# Design review: an antibody Fv against ribosomal protein bL12

The starting design was an antibody Fv modelled against large ribosomal subunit protein bL12 from Blochmanniella pennsylvanica. All structures and binding effects described here were computed, and none was measured in a laboratory.

Target sequence: MSLTKEQILDAISNMSVMDIVRLTSMMEEKFGVSTASLTTVEPDTSEAIVEEQTEFNVFLTAIGNNKIPVIKTVRSITGLGLKEAKELVESAPVILKESINKDDAETLKKTLETVGASVEIK

Starting design: VH: QVQLVQSGAEVKKPGASVKVSCKASGYTFGFSHINWVRQAPRQGLEWMGMIDPSRDTTRYAQKFKDRVTMTRDTSTSTVYMELSSLRSEDTAVYYCARFLPTRILPLVDYWGQGTLVTVSS VL: DIVMTQTPLSLSVTPGQPASISCRSSESIEDNDGRNLLYWYLHKPGQPPQLLIYLASRRFSGVPDRFSGSGSGTDFTLKISRVEAEDVGVYYCMQTRFHPYTFGGGTKVEIK

Predicted starting complex, target first:
Amino acid sequence: MSLTKEQILDAISNMSVMDIVRLTSMMEEKFGVSTASLTTVEPDTSEAIVEEQTEFNVFLTAIGNNKIPVIKTVRSITGLGLKEAKELVESAPVILKESINKDDAETLKKTLETVGASVEIK
Amino acid sequence: QVQLVQSGAEVKKPGASVKVSCKASGYTFGFSHINWVRQAPRQGLEWMGMIDPSRDTTRYAQKFKDRVTMTRDTSTSTVYMELSSLRSEDTAVYYCARFLPTRILPLVDYWGQGTLVTVSS
Amino acid sequence: DIVMTQTPLSLSVTPGQPASISCRSSESIEDNDGRNLLYWYLHKPGQPPQLLIYLASRRFSGVPDRFSGSGSGTDFTLKISRVEAEDVGVYYCMQTRFHPYTFGGGTKVEIK
């Protein structure tokens, strides 16, 4: 009848903010310590659980001074035909790609910025 | 220009596995998802699942979830679909197709040439 | 799973005459941004499916102007204003709003 660490984490992750506040008060009473101390003991664990950064979005925010090089670059990256690549580039500000890993996102940004476009990763 | 080139036809016995490859060229490999779709003789098209090569994540249709595995090799720009515990009803042409998951241009535009898998007892 | 129902099952057309194909989904395939995630393909024997229309109404690059798509929600139509010999094959609609992606049963178009 013991709970695993994983079961406890699942229960906490499904709790509302009010429930978490209540649980914190109960822990302070039971253990006789400040929850700041417990949070300090495992600060990286709580931040790692909340801040998952496994996927990124790449935005084309501005075309820059010359759209032809940007269109050619987008065609090379995406494999789009001229019509679709032009439509995508001229729709800026626009999301170019959703849910991509960090390294791929940085490569896209660098490639497009080389030809004068403005790119953001969020 | 985008190409998806698949491995050749295969003949298998029931209970075996098959692994079909799909090599992508002409675009940045991680920019798209790769879908697998099959067509059995005299039947329509059936989606089996997809892989996102950038994140190495997959999604499978429930019908195939216990028998299908999709993987990728970024160094060769190739995805693989392996189907195990083959049955005669798995006889079909298997296609890979790319999906560009961009918001304004959600294209499923280029397909491989297809791979005939024949399962015969 | 979303059922895609195509009508008719087959269509015999005099060259140069129009053709119309219907696709109906069991649920709305319009996304939260108001986009209809509906595709039309032409599948010729011995070839992979080729994309004609995406987002219900947008023609893919290289597709002739005689192809047009329309509709929203659950009801979609592909029209060919003047059928040519190269248009022969089986036409499929597909939705990508929900997993699994699903296709219509197909409409065979032939020249009489």

The prefixes H: and L: mark the binder's heavy and light chains, and unprefixed residues belong to the target. Numbering is sequential along each chain.

In CDR-H1, H:Thr28 made a backbone hydrogen bond with Ile77, and H:Phe31 lay against Ile77, Thr78, Leu96, Lys97 and Leu108. In CDR-H2, H:Ser54 hydrogen-bonded to Asn101 and Asp104, while H:Arg55 formed a salt bridge with Glu55. CDR-H3 held the backbone of Thr78 and Gly79 through H:Arg98 and covered Leu80, Leu88 and Val94 with aliphatic side chains. CDR-L2 met Lys83, Glu84 and Glu87. Each candidate was built on, and compared with, the best design so far, called the baseline.

## CDR-H3 and the light chain around Glu84 and Glu87

The swap H:L107R left predicted affinity about the same. The leucine had only grazed Leu80 and Glu84, whereas the arginine formed a salt bridge with Glu84, which also gained a hydrogen bond from L:Tyr54. Losses elsewhere, including the bridge from L:Arg58 to Glu87, may have offset this, and the baseline stood.

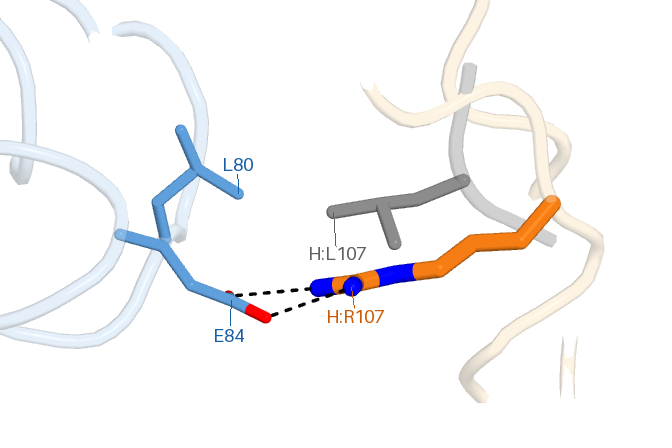
H:L107R is shown beside Leu80 and Glu84, with the old side chain gray, the new one orange and target residues blue. In every panel, a dashed line is a polar contact in that particular model; a bond that most other predictions lack is treated as absent in the text.

With L:Y54K and L:R58K, predicted binding was far weaker. L:Lys54 bridged to Glu84 and Glu87, which the tyrosine had hardly reached, while L:Lys58 lost the arginine's hold on Glu87. The contacts do not explain so large a drop, though the framework tyrosine may have given support that a flexible lysine could not.

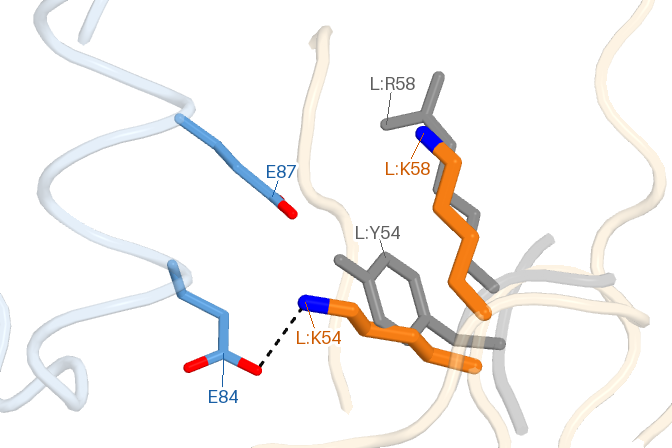
L:Y54K and L:R58K are shown with Glu84 and Glu87.

Pairing H:R103T with L:R58K had a slightly negative predicted effect. Here L:Lys58 kept the bridge to Glu87. H:Thr103 rested against Ile95 but could not replace the arginine's salt bridge with Glu98, a plausible source of the small cost.

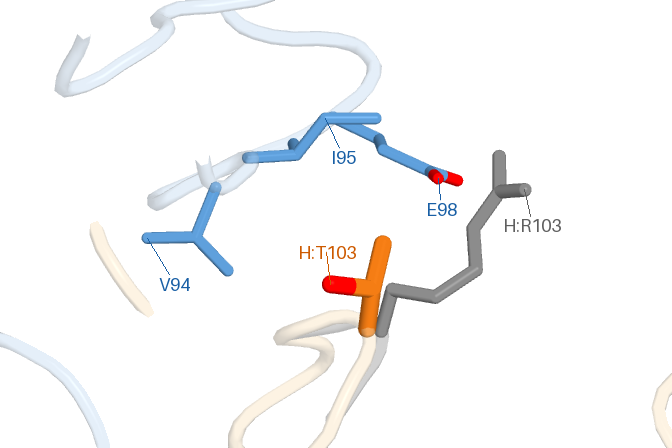
H:R103T is shown with Val94, Ile95 and Glu98.

H:L105F made no appreciable difference to predicted binding. The leucine had touched Glu84 and Leu88, and the larger ring also reached Leu80 and Glu87. The site apparently had room for an aromatic group without rewarding it, and the leucine stayed.

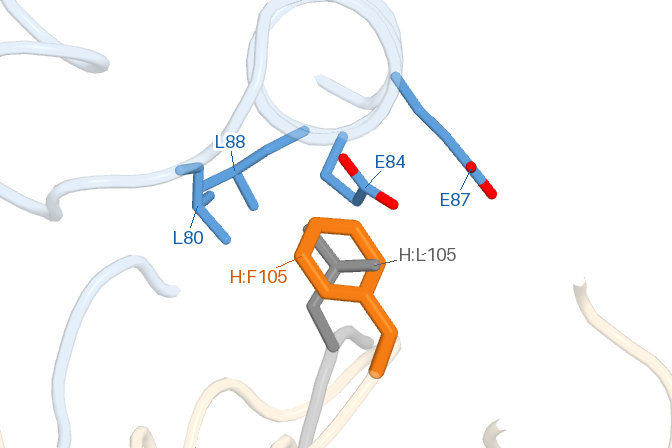
H:L105F is shown with Leu80, Glu84, Glu87 and Leu88.

The predicted effect of H:T102S with L:R58K was neutral, and neither was kept. Heavy position 102 traded a faint contact with Leu96 for one with Leu88, and the lysine preserved the Glu87 bridge. Elsewhere, H:Arg59 gained a salt bridge with Glu28 and H:Ser54 lost a hydrogen bond to Asn101. Both conservative swaps seemed tolerated.

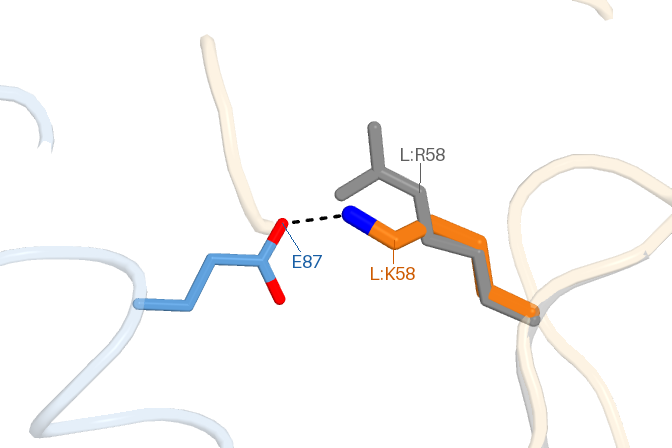
L:R58K is shown beside Glu87, with the old binder laid onto the new pose.

H:R98N with H:L105I gave a far poorer predicted binder, which could not be placed reliably on the target. H:Arg98 had hydrogen-bonded to the backbone of Thr78 and Gly79, a reach probably beyond asparagine. The branched isoleucine may also have fitted poorly against Glu84 and Leu88, so the cause remained unresolved.

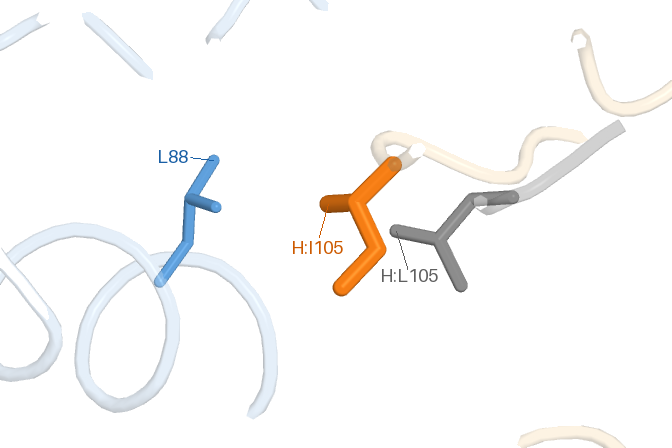
H:L105I is shown beside Leu88, with the old binder laid onto the new pose.

## CDR-H2 and neighbouring loops along the Ser99 strand

Together, H:F31Y and H:R55Y were predicted to impair binding. H:Tyr31 hydrogen-bonded to the Leu96 backbone but gave up packing against Leu96 and Leu108. H:Tyr55 bonded to the backbone of Thr54 and Ile100 but had no charge to pair with Glu55. The added hydrogen bonds apparently did not repay the lost hydrophobic contact, the lost salt bridge, or both.

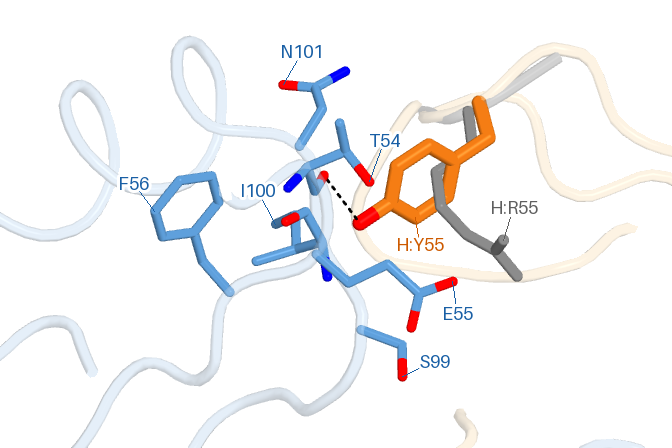
H:R55Y is shown with Thr54, Glu55 and Ser99 to Asn101, with the old binder laid onto the new pose.

For the candidate carrying H:D52N, H:R55K, H:T102S and L:R58K, predicted affinity was lower. H:Asn52 gained hydrogen bonds to Ser99, and both lysines kept their salt bridges, but H:Ile104 left Leu88 and L:Phe60 left Glu84. Since H:T102S and L:R58K had been neutral together, suspicion fell on the CDR-H2 swaps, although their own contacts showed no clear defect.

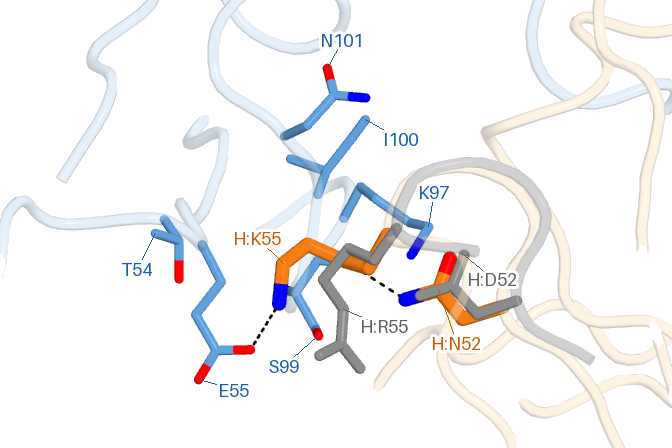
H:R55K and H:D52N are shown with Thr54, Glu55, Lys97 and Ser99 to Asn101.

Together, H:D52Q and H:T102I were predicted to improve binding, and both entered the baseline. The aspartate had scarcely reached Ser99, while the longer, neutral glutamine hydrogen-bonded to its backbone. H:Arg55 added a bond to Ser99 as well, and H:Ile102 settled against Leu88. Either the polar contacts along the strand or the new hydrophobic contact could have supplied the gain.

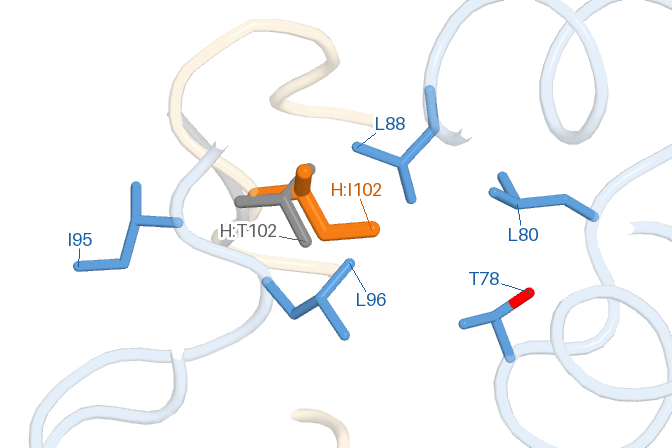
H:T102I is shown with Thr78, Leu80, Leu88, Ile95 and Leu96, with the old binder laid onto the new pose.

## The helix end at Ile77 and Thr78

H:R98Y with H:L107W had a strongly negative predicted effect, and no dependable pose emerged. The swaps removed the arginine that bonded to the Thr78 backbone and put a bulky ring where leucine had skimmed Leu80 and Glu84. This second setback without H:Arg98 suggested an anchoring role, although crowding by tryptophan was also possible.

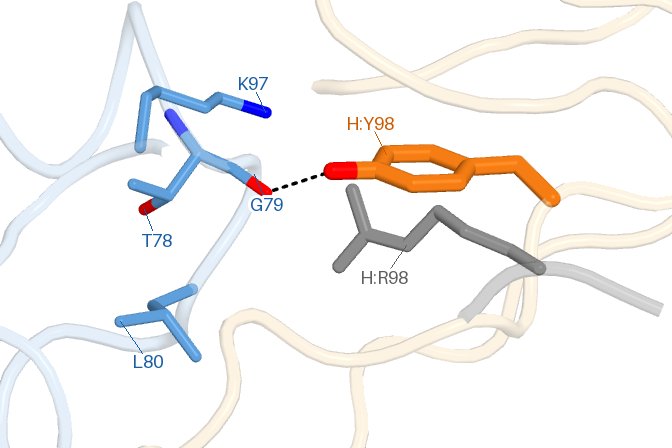
H:R98Y is shown with Thr78, Gly79, Leu80 and Lys97.

H:T28F gave a better predicted binder and was carried forward. The threonine had contacted only Ile77. Phenylalanine kept that packing and the backbone hydrogen bond, and extended to Asp104, Thr107 and Leu108. As the only swap, it earned the credit, probably because its ring covered helical surface that threonine was too small to reach.

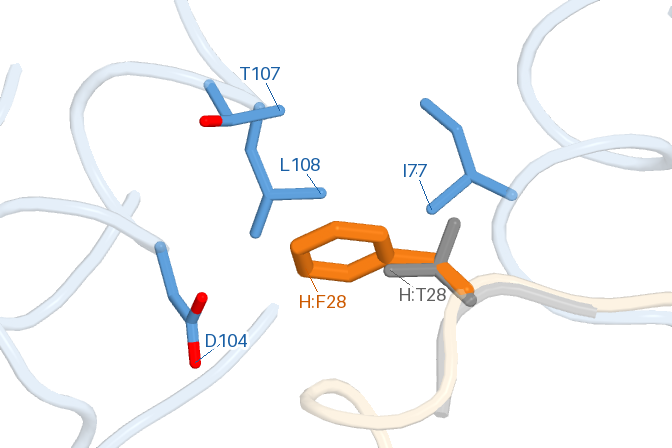
H:T28F is shown with Ile77, Asp104, Thr107 and Leu108.

Combining H:F28K, H:R55M, L:R58A and L:S61N made predicted binding far weaker and left the binder's placement uncertain. The candidate lacked the ring against Ile77 and Leu108, the charges paired with Glu55 and Glu87, and the serine hydroxyl near Glu84. These losses could not be weighed separately.

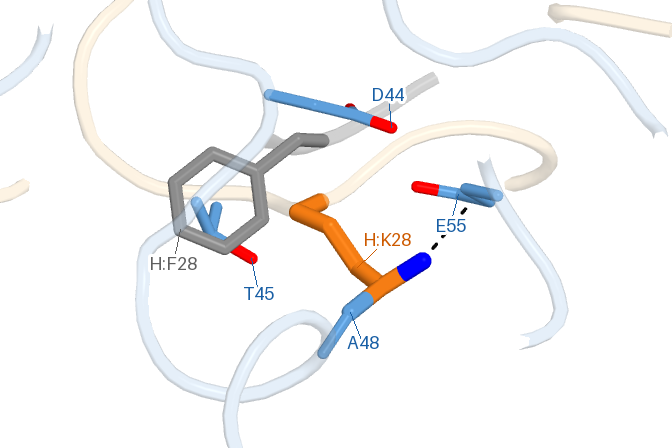
H:F28K is shown with Asp44, Thr45, Ala48 and Glu55, with the old binder laid onto the new pose.

## The loops facing Leu88, Lys97 and Glu55

The reversion H:I102T left predicted affinity essentially unchanged, so the baseline kept isoleucine. Threonine gave up the Leu88 contact and only brushed Leu96, against which H:Phe31 now packed. This suggested that H:D52Q had contributed more than its partner to their earlier gain.

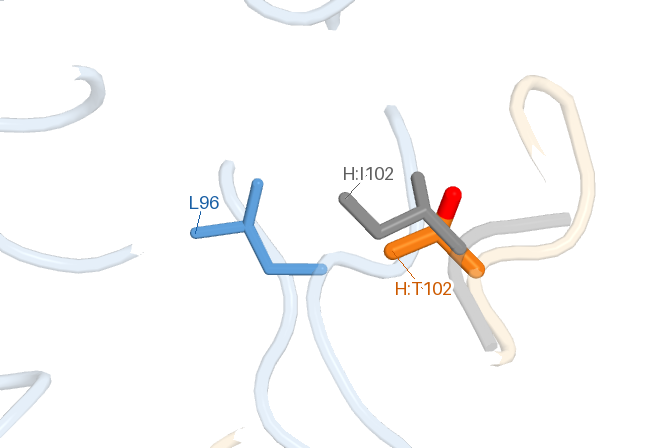
H:I102T is shown beside Leu96, with the old binder laid onto the new pose.

H:H33W, H:S54H, H:L105N and H:Y110T together were predicted to impair binding severely, with no trustworthy pose to inspect. H:His33 and H:Tyr110 had made only marginal contact, but H:Ser54 had bonded to Asn101 and Asp104, and H:Leu105 had lain against Glu84. Enlarging the serine or making the leucine polar may have been costly, as may the bulk of the tryptophan.

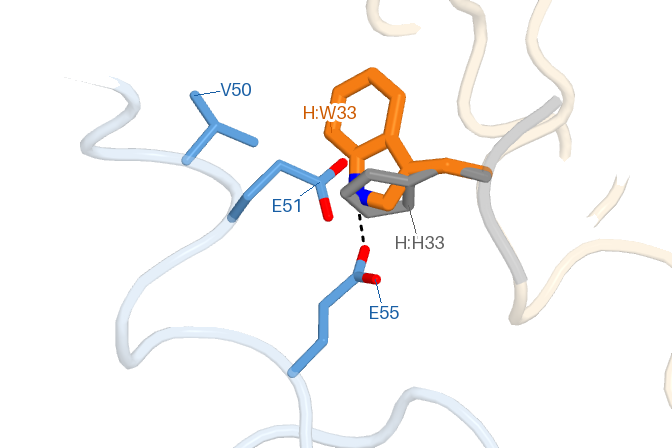
H:H33W is shown with Val50, Glu51 and Glu55, with the old binder laid onto the new pose.

With H:R55H and L:R58H, predicted affinity was lower. H:His55 bonded to the backbone of Ser99 and Ile100, but the Glu55 salt bridge disappeared, as did the bond from H:Gln52 to Ser99. L:His58 made no lasting contact. Histidine is shorter than arginine and mostly uncharged, which probably made it a poorer partner for the glutamates.

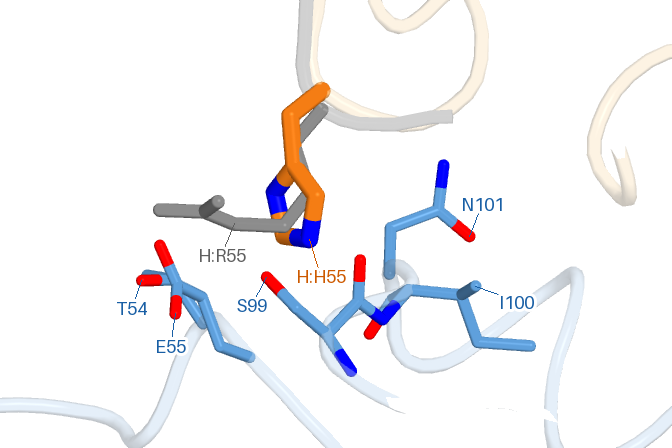
H:R55H is shown with Thr54, Glu55 and Ser99 to Asn101, with the old binder laid onto the new pose.

With H:H33D, H:P101G, H:I102T and H:L107R, predicted binding was stronger, and all four entered the baseline. H:Arg107 bridged to Glu84, H:Leu105 met Leu80, and H:Phe31 gained packing against Leu96 and a hydrogen bond from its backbone to Lys97. Meanwhile, heavy positions 101 and 102 gave up their packing, and CDR-L2 lost bonds to Lys83, Glu84 and Glu87.

H:L107R and H:I102T had each been neutral alone, which pointed to the other swaps or to the combination. H:Asp33 may have complemented the charge of Lys97, and H:Gly101 may have let the loop relax, but both lay only at the edge of contact with that lysine.

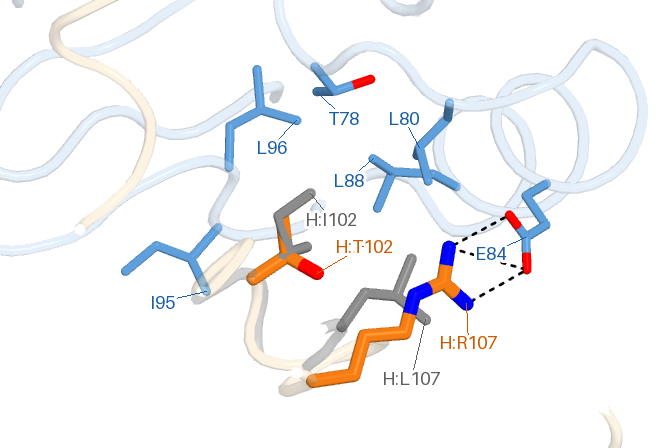
H:I102T and H:L107R are shown with Thr78, Leu80, Glu84, Leu88, Ile95 and Leu96.

The set of H:S32E, H:R55S, H:G101Q and H:R103W produced a far poorer predicted binder with no reliable placement. It removed the arginines paired with Glu55 and Glu98 and enlarged two small residues near Lys97. Lost charge pairing and crowding were both plausible causes.

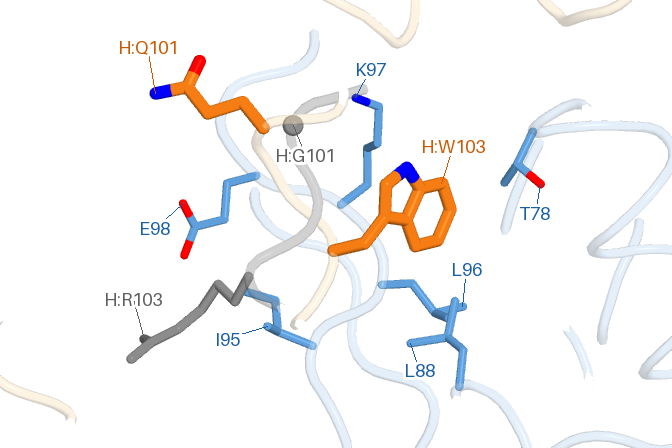
H:R103W and H:G101Q are shown with Thr78, Leu88 and Ile95 to Glu98.

## The whole interface

The best design carried H:T28F, H:H33D, H:D52Q, H:P101G and H:L107R, with the light chain unchanged. Its predicted binding was far stronger than that of the start, and its interface was modelled with confidence.

Final design: VH: QVQLVQSGAEVKKPGASVKVSCKASGYFFGFSDINWVRQAPRQGLEWMGMIQPSRDTTRYAQKFKDRVTMTRDTSTSTVYMELSSLRSEDTAVYYCARFLGTRILPRVDYWGQGTLVTVSS VL: DIVMTQTPLSLSVTPGQPASISCRSSESIEDNDGRNLLYWYLHKPGQPPQLLIYLASRRFSGVPDRFSGSGSGTDFTLKISRVEAEDVGVYYCMQTRFHPYTFGGGTKVEIK

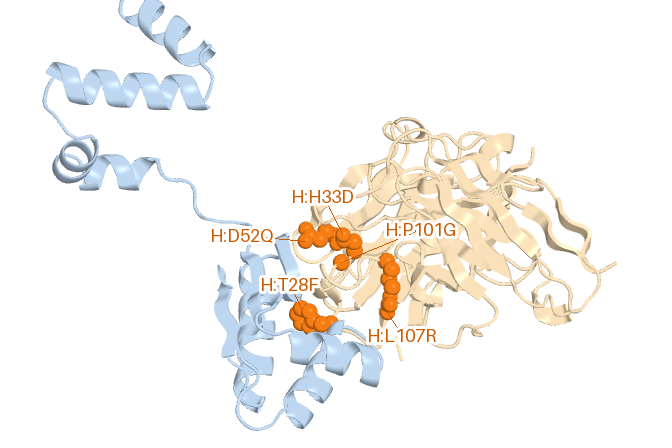
The final complex is shown with the target pale blue, the binder pale orange and the side chains that differ from the start as orange spheres.

The predictions favored an interface carried by the heavy chain. Phenylalanines at H:28 and H:31 covered the patch around Ile77 and Leu108, and H:T28F was the only swap to raise predicted affinity alone. Nonpolar side chains at H:100, H:104 and H:105 covered Leu80, Leu88 and Val94. The stretch from Ser99 to Asp104 suited neutral hydrogen-bonding residues, namely H:Gln52 and the small H:Ser54.

Arginine was favored at H:55 for Glu55, at H:98 for the Thr78 backbone and, more mildly, at H:103 for Glu98. Every candidate that replaced one of these had lower predicted affinity, though always alongside other swaps. H:Arg107 paired with Glu84, but accompanied a predicted gain only together with H:Asp33, H:Gly101 and H:Thr102.

There was latitude for threonine, serine or isoleucine at H:102, phenylalanine at H:105 and lysine at L:58. The predictions argued against stripping the positive charges that faced Glu55 and Glu98, and, with less certainty, against tyrosine at H:31, lysine at L:54 and added bulk near Lys97. Extra hydrogen bonds or salt bridges were not by themselves a reliable sign of stronger predicted binding.